The target is a mannose-6-phosphate isomerase-like protein of the cupin superfamily, from Actinomycetes.

Target sequence: MDKLPVDRSEVERFTLGADELTVLATSAQTGGAIFAVEIRMPPGGGVPVLHRHAPGEVYHVLAGEFSFYIGDGVSGAVRRVVAGVGDVVPLAGQTPHTIRNEGTTDAVAFVVHSPGAPMEGFSRAAAALAAAAGGTPAIEDVPRPRPAARHRDARPVRRGRHTPGQCRTVTTTLPKRSPESR

Starting binder sequence: MENLDFDKAEADIYEDKKTGDYLLSIIFYDKDKPYVPFQERLGDFDFDDIEPAILKLVKGMLDDGRIGFQKDEEFLKLIENATLVIRIKLQ

Structure prediction before any mutation:
């Protein structure tokens, strides 16, 4: 049995791109219906390109401002909606969109996704592979080489194991979509 | 066009020659029409274990029905100066 109310000091957190997700309700906790997170998006954060996915979303803005770029799905037209503290933005499933922080402070929102399992599955799988911003404070005004990848977990970095000048090609089976996501 | 039924995918890992960073690009195909739902810099990974992790991500994107509508032009510039090191064909 999960502890209720949710203990925010014990929940999972992970990074997607520049954004930090705090998992407030897993899909399992809601019988698959809902995946709920708190997103902290620093300035310049968010997905840089328009996309769509099957789950619908509701954003409830808690801090800062979010810029919602919302497509009509037909003509390619895109509108921009800015939402600030207290605003609520629903996005139906399959709506082309991207959400950015074009302001100068962190933007924070409570976000609900439904159905929950597909969004949770993607988010966890992507976070496991993608580079994350480190927890180290930024170094100001110092020219530096490109920053290292995210903070290391317990495993060593393995970057030099391939044969230079050769590409390893693998052919395998395309996974099938789960029945519930169809 | 609510439910595309992809029949092939390709996951490519590039190595940026300048930084040594690895870059992942995934392309889905509906017949011959390509869609690029994922392009990101990779974190730490083991070359021997990366394929199962990529399969989990591909399944996540398929379950989520994720489609990208725009090219990430910054990412495309990165791979222009990178070497393809792993290609996973999914079919």

All structures and changes in binding described here come from computation, not from measurement.

The first mutant changes Ala53 to Arg in the binder's helix, where the alanine rests against the target's Leu129. It scores about level with the starting design and is not kept. The arginine retains the Leu129 contact and adds a hydrogen bond to the backbone of the target's Ala128. There seems to be room for a long side chain here, but the extra bond brings no evident benefit.

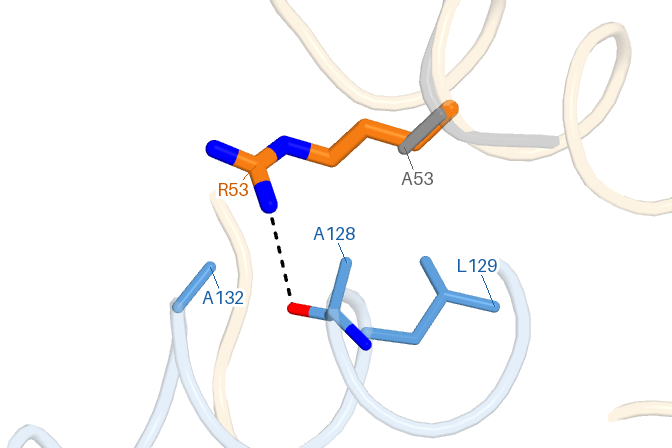
Ala53 to Arg beside the target's Ala128, Leu129 and Ala132, with the old side chain gray, the new one orange and the target's residues blue. These views use one predicted model apiece and draw its polar contacts as dashes; the text counts only contacts that most of the models share.

The next mutant combines Leu4 to Ala, in a loop, with Ile50 to Phe, in the helix. Leu4 grazes the target's Arg52 and Arg177, and Ile50 grazes its Leu129 and Arg168. Predicted binding is weaker. Phe50 finds no steady partner, and the binder's Arg41 and Gly43 lose their backbone hydrogen bonds to the target's Ala131 and Leu129. The ring may disturb that neighboring segment, though its effect cannot be separated from that of Ala4.

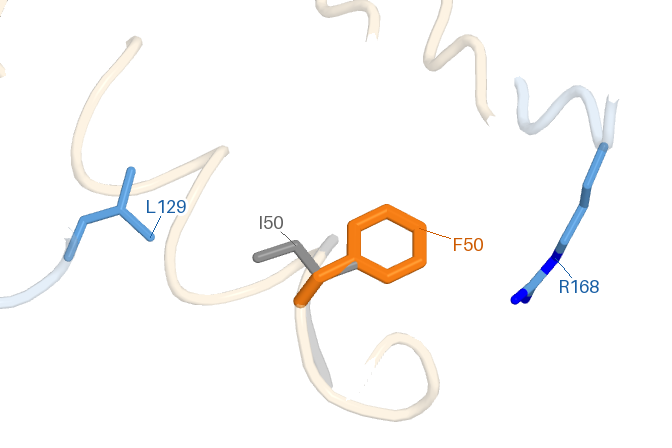
Ile50 to Phe, with the target's Leu129 and Arg168.

Two loop mutations follow, Asp48 to Glu and Ile67 to Arg. Asp48 forms a salt bridge with the target's Arg161, while Ile67 lies against the target's Arg52 and hydrogen-bonds to it backbone to backbone. This mutant scores far below the starting design. The longer Glu48 loses the salt bridge, and Arg67 keeps the backbone bond but puts a positive charge beside Arg52. Both the lost attraction and the new repulsion could contribute.

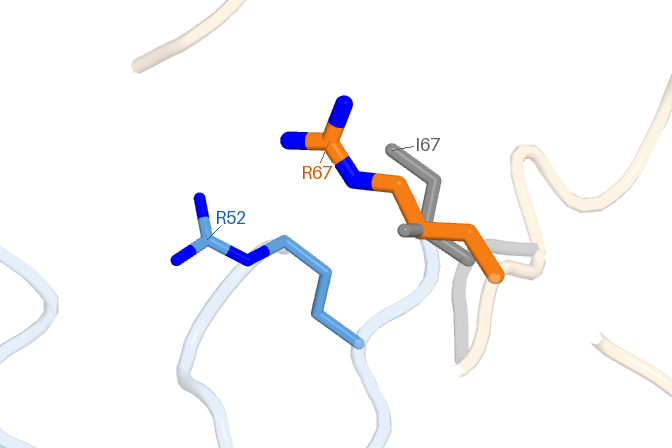
Ile67 to Arg, next to the target's Arg52.

Leu57 to Phe alters a binder helix residue that sits against Phe122, Ala125, Ala126 and Leu129, a nonpolar face of a target helix. The predicted effect is negative. The ring reaches the same residues, but the binder's Phe38 loses Phe122 and its Leu42 slips from Leu129 to Ala133. I suspect that leucine already fills this space and the larger ring displaces its neighbors.

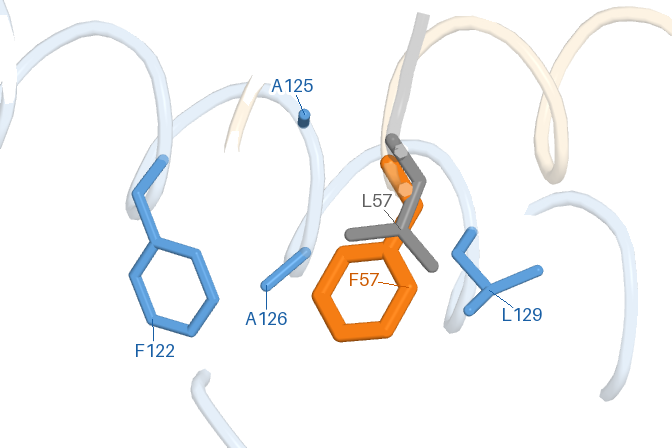
Leu57 to Phe against the target's Phe122, Ala125, Ala126 and Leu129.

Asp44 to Thr changes a binder loop residue with no steady target contact. The mutant is inferior by the score. Thr44 gains a backbone hydrogen bond to the target's Ala133, but the pose shifts and the backbone bonds of the binder's Arg41 and Gly43 disappear. A branched side chain may favor a different loop shape, which would let this residue matter without touching the target.

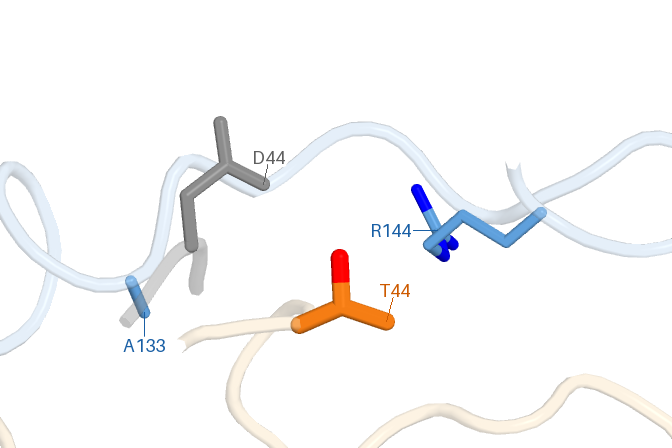
Asp44 to Thr near the target's Ala133 and Arg144, with the old binder laid onto the new pose.

The next mutant carries Glu2 to Tyr, Lys59 to Leu, Asp64 to Phe and Ile88 to Leu. The backbone of Glu2, in a loop, bonds to the target's Arg52, and Ile88, in the last strand, brushes its Val170 and Thr172. In the helix, Lys59 lies on the target's Pro175 and hydrogen-bonds to Lys176 and Ser178, while Asp64 contacts the target's His53, Pro118 and Phe122 and the backbone of Ala54. Predicted binding is far weaker, and the binder cannot be placed reliably. Leucine cannot make the lysine's side-chain hydrogen bonds, and Phe64 may be too bulky, but neither mutation is tested alone.

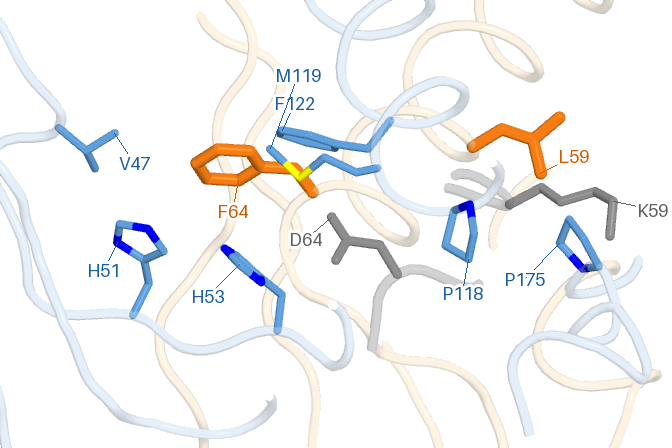
Asp64 to Phe and Lys59 to Leu, laid onto the earlier design's pose, with target residues including His53, Pro118, Phe122 and Pro175.

Lys8 to Asp, Arg41 to Glu, Leu42 to Val and Phe47 to Leu also come together. The strand residues Lys8 and Arg41 respectively skim the target's Leu174 and bond to its Ala131. In the loop before the helix, Leu42 touches the target's Leu129, and Phe47 lies among its Arg158, Arg159, Arg161 and His162. The predicted effect is strongly negative, again leaving the binder's position uncertain. Reversing two charges while shrinking two hydrophobic side chains could upset either the fold or the interface.

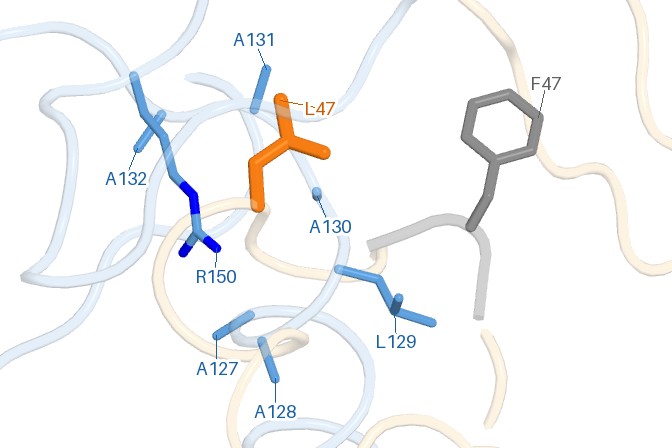
Phe47 to Leu, laid onto the earlier design's pose, with the target's Ala127 to Ala132 and Arg150.

Asp63 to Glu lengthens a residue near the end of the binder's helix that hydrogen-bonds to the target's Ser178 and Ser181. Predicted binding is essentially unchanged, so the starting design remains the best design so far. Glu63 keeps the bond to the Ser178 backbone and leans on the target's Arg177, giving up the other serine bonds. Either acid appears to suit this loop.

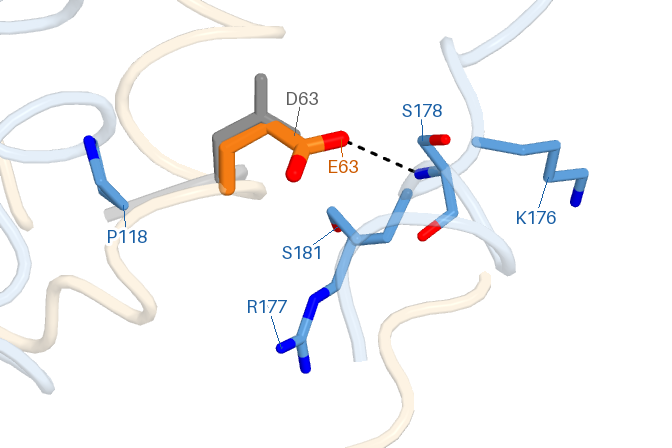
Asp63 to Glu, with the target's Pro118, Lys176, Arg177, Ser178 and Ser181.

Asp64 to Ala, on its own, trims the helix residue that meets the target's His53, Pro118 and Phe122. It scores above the starting design and becomes the best design so far. Ala64 keeps the backbone bond to the target's Ala54 and still touches Pro118. The likely gain is that a carboxylate no longer has to shed water in a largely nonpolar site. The backbone bonds of the binder's Arg41 and Gly43 vanish here too, so their loss alone probably does not explain the earlier setbacks.

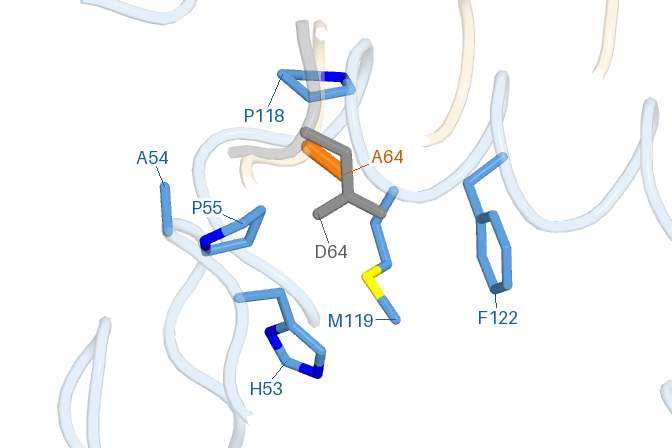
Asp64 to Ala, with the target's His53, Ala54, Pro55, Pro118, Met119 and Phe122.

On this Ala64 background come Glu40 to His, Phe45 to Tyr, Gln70 to Asp and Arg87 to Asp. Glu40, in a strand, skims the target's Thr136. In loops, Phe45 touches the target's Ala133, and Gln70 contacts its Val49 and Leu50, hydrogen-bonding to the latter. Arg87 pairs through its backbone with the target's Arg168 and Val170 and lies against Thr169. By the score, the mutant is much inferior. The pose shifts, and although Tyr45 gains a backbone bond to Ala133, Asp70 loses its hydrogen bond and Asp87 loses Thr169. The short acids may lack the necessary reach, though any of the mutations could be responsible.

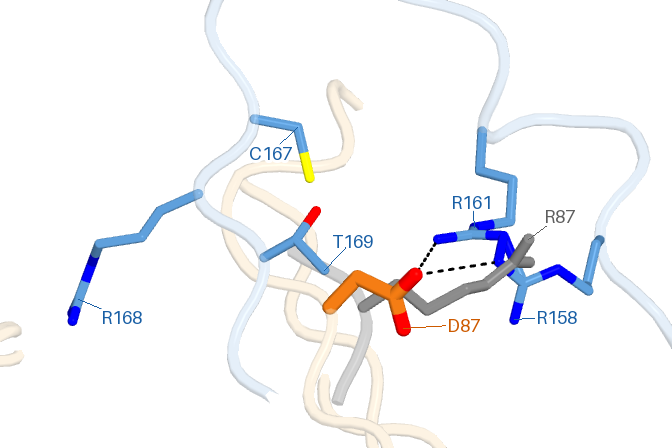
Arg87 to Asp, with the target's Arg158, Arg161, Cys167, Arg168 and Thr169.

Val58 to Tyr enlarges a binder helix residue that touches the target's Pro175. Predicted binding is much weaker than for the best design so far. The tyrosine reaches the target's Leu174 as well, but the binder's Leu62 loses that same partner. The ring probably crowds a spot that valine fits well.

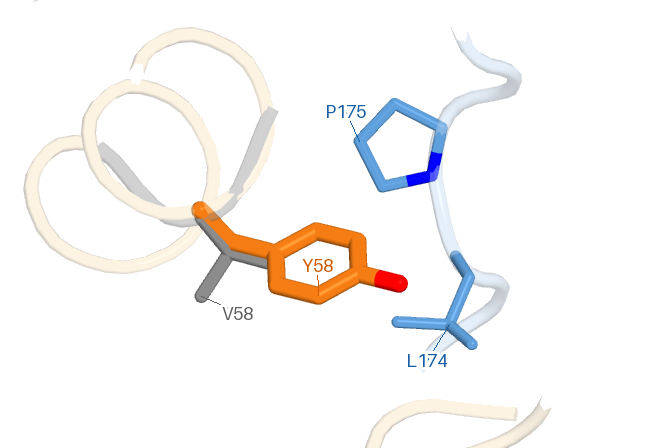
Val58 to Tyr, beside the target's Leu174 and Pro175.

Another mutant combines Lys17 to His, Phe47 to Asp, Asp63 to Trp and Arg66 to Phe. Among the loop residues, Lys17 has no steady partner, Phe47 now rests on the target's Arg168 and Val170, and Arg66 touches its His51 and Phe122. Asp63 still bonds to the target's Ser178. The result scores far below the best design so far. Asp47 loses the ring's contacts, and the hydrogen bonds from both position 63 and the binder's Lys59 disappear. Trp63 and Phe66 add contacts, which apparently cannot make up for these losses.

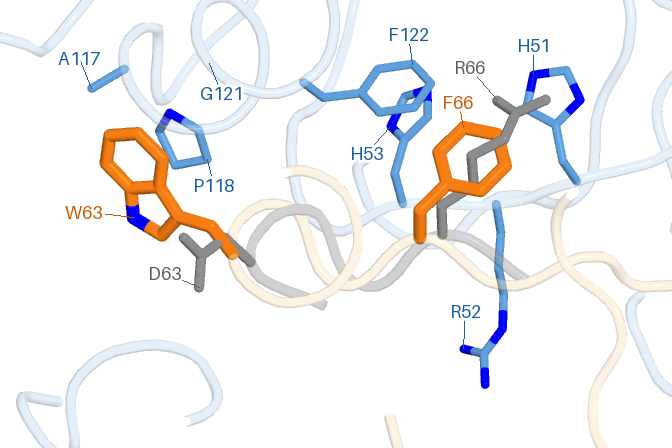
Asp63 to Trp and Arg66 to Phe, with target residues including His51, His53, Ala117, Pro118 and Phe122.

Val36 to Pro and Phe69 to Glu both fall in binder loops. Val36 has no steady target contact, whereas Phe69 bonds to the backbone of the target's Leu50 and lies against His51, Arg52 and Pro96. The predicted effect is positive, and both mutations are carried forward. Glu69 preserves those contacts and adds a salt bridge to Arg52, a plausible source of the gain. Pro36 stays clear of the target but might help by stiffening its loop.

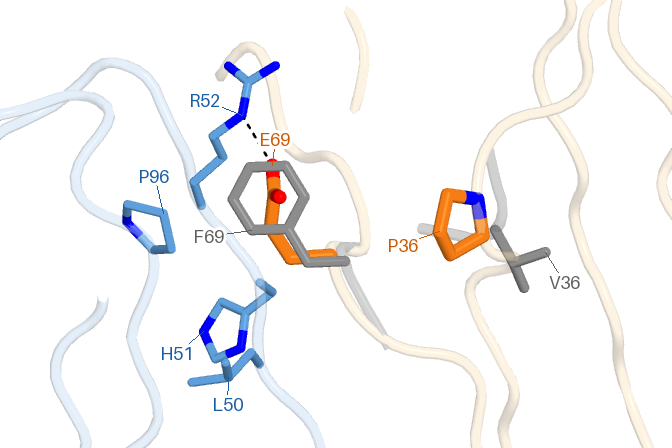
Phe69 to Glu and Val36 to Pro, with the target's Leu50, His51, Arg52 and Pro96.

Phe6 to Tyr adds a hydroxyl to a binder loop residue that only brushes the target's Leu174. This mutant is inferior by the score to the best design so far. Tyr6 sits more firmly against Leu174, and the binder's Asn3 gains a hydrogen bond to the target's Arg177, so the contacts do not explain the decline.

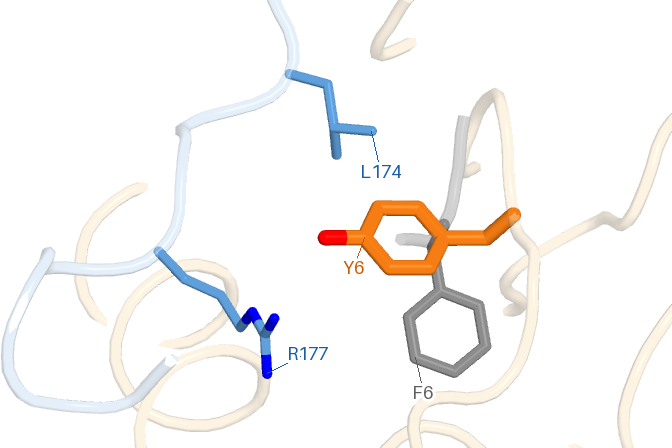
Phe6 to Tyr, near the target's Leu174 and Arg177.

Leu24 to Phe changes a residue in the binder's second strand that has only glancing contact with the target's Leu129. Predicted binding is far weaker, with no dependable placement of the binder. Since the leucine contributes so little directly, the ring may be disrupting the binder's own packing.

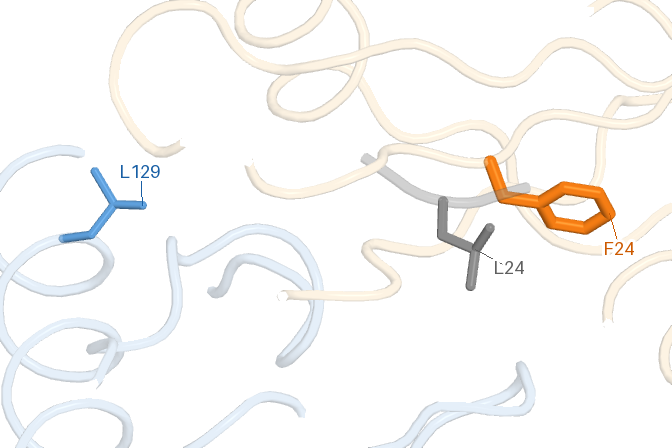
Leu24 to Phe, with the target's Leu129.

Ala53 to Lys, Ala64 to Ile, Arg66 to Tyr and Leu90 to Phe are then made together. In the binder's helix, Ala53 touches the target's Leu129 and Ala64 its Pro118. Arg66, just beyond the helix, meets the target's His51, His53 and Phe122, and Leu90, in the last strand, lies on its Thr172 and Leu174. Predicted binding is stronger, and all four mutations are kept. Ile64 now contacts the target's His53, Pro55, Pro118, Met119 and Phe122. Lys53 and Phe90 keep their predecessors' partners, Tyr66 retains only His51, and the backbone bonds of the binder's Arg41 and Gly43 return. Filling the nonpolar site with isoleucine is an attractive explanation, but no mutant isolates it.

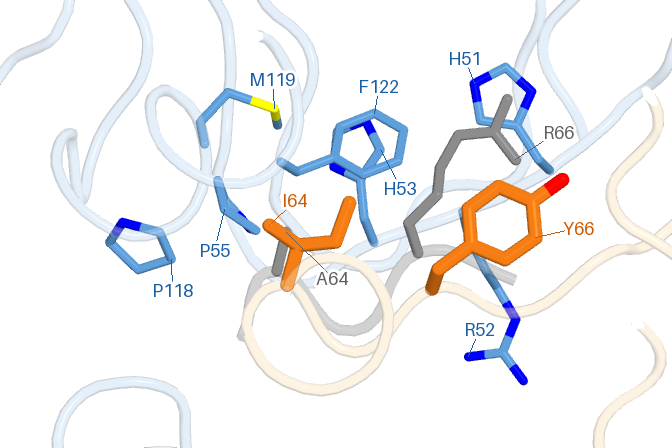
Ala64 to Ile and Arg66 to Tyr, with the target's His51, Arg52, His53, Pro55, Pro118, Met119 and Phe122.

This last mutant is the best design overall. It differs from the start by Pro36, Lys53, Ile64, Tyr66, Glu69 and Phe90, scores far above it, and has a confidently predicted interface.

Final binder sequence: MENLDFDKAEADIYEDKKTGDYLLSIIFYDKDKPYPPFQERLGDFDFDDIEPKILKLVKGMLDIGYIGEQKDEEFLKLIENATLVIRIKFQ

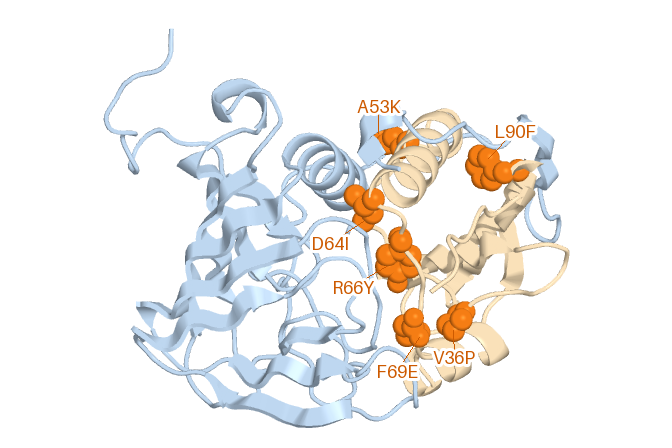
The whole final complex, with the target pale blue, the binder pale orange and the side chains that differ from the start as orange spheres.

For this target, the predictions favor a binder helix with closely fitted nonpolar side chains: leucine at 57 against the target's Phe122 to Leu129, valine at 58 against its Pro175, and alanine or isoleucine at 64 beside its Pro118. The favored designs also keep Phe47, along with Lys59 and an acid at 63 for hydrogen bonds around the target's Ser178. Asp48 and Glu69 supply acids for the target's Arg161 and Arg52. Backbone pairing carries much of the rest, joining binder residues 85 to 91 with the target's Arg168 to Leu174, and binder residues 67 to 70 with its Leu50 to Arg52.

The predictions disfavor aromatic rings at binder positions 24, 57 and 58, tyrosine at 6, threonine at 44 and aspartate at 64. Less certainly, since the mutations came in groups, they argue against a positive charge beside the target's Arg52 and against giving up Phe47 or the hydrogen bonds at 59 and 63. Extra contacts are often not enough, especially when a larger side chain takes them at its neighbors' expense.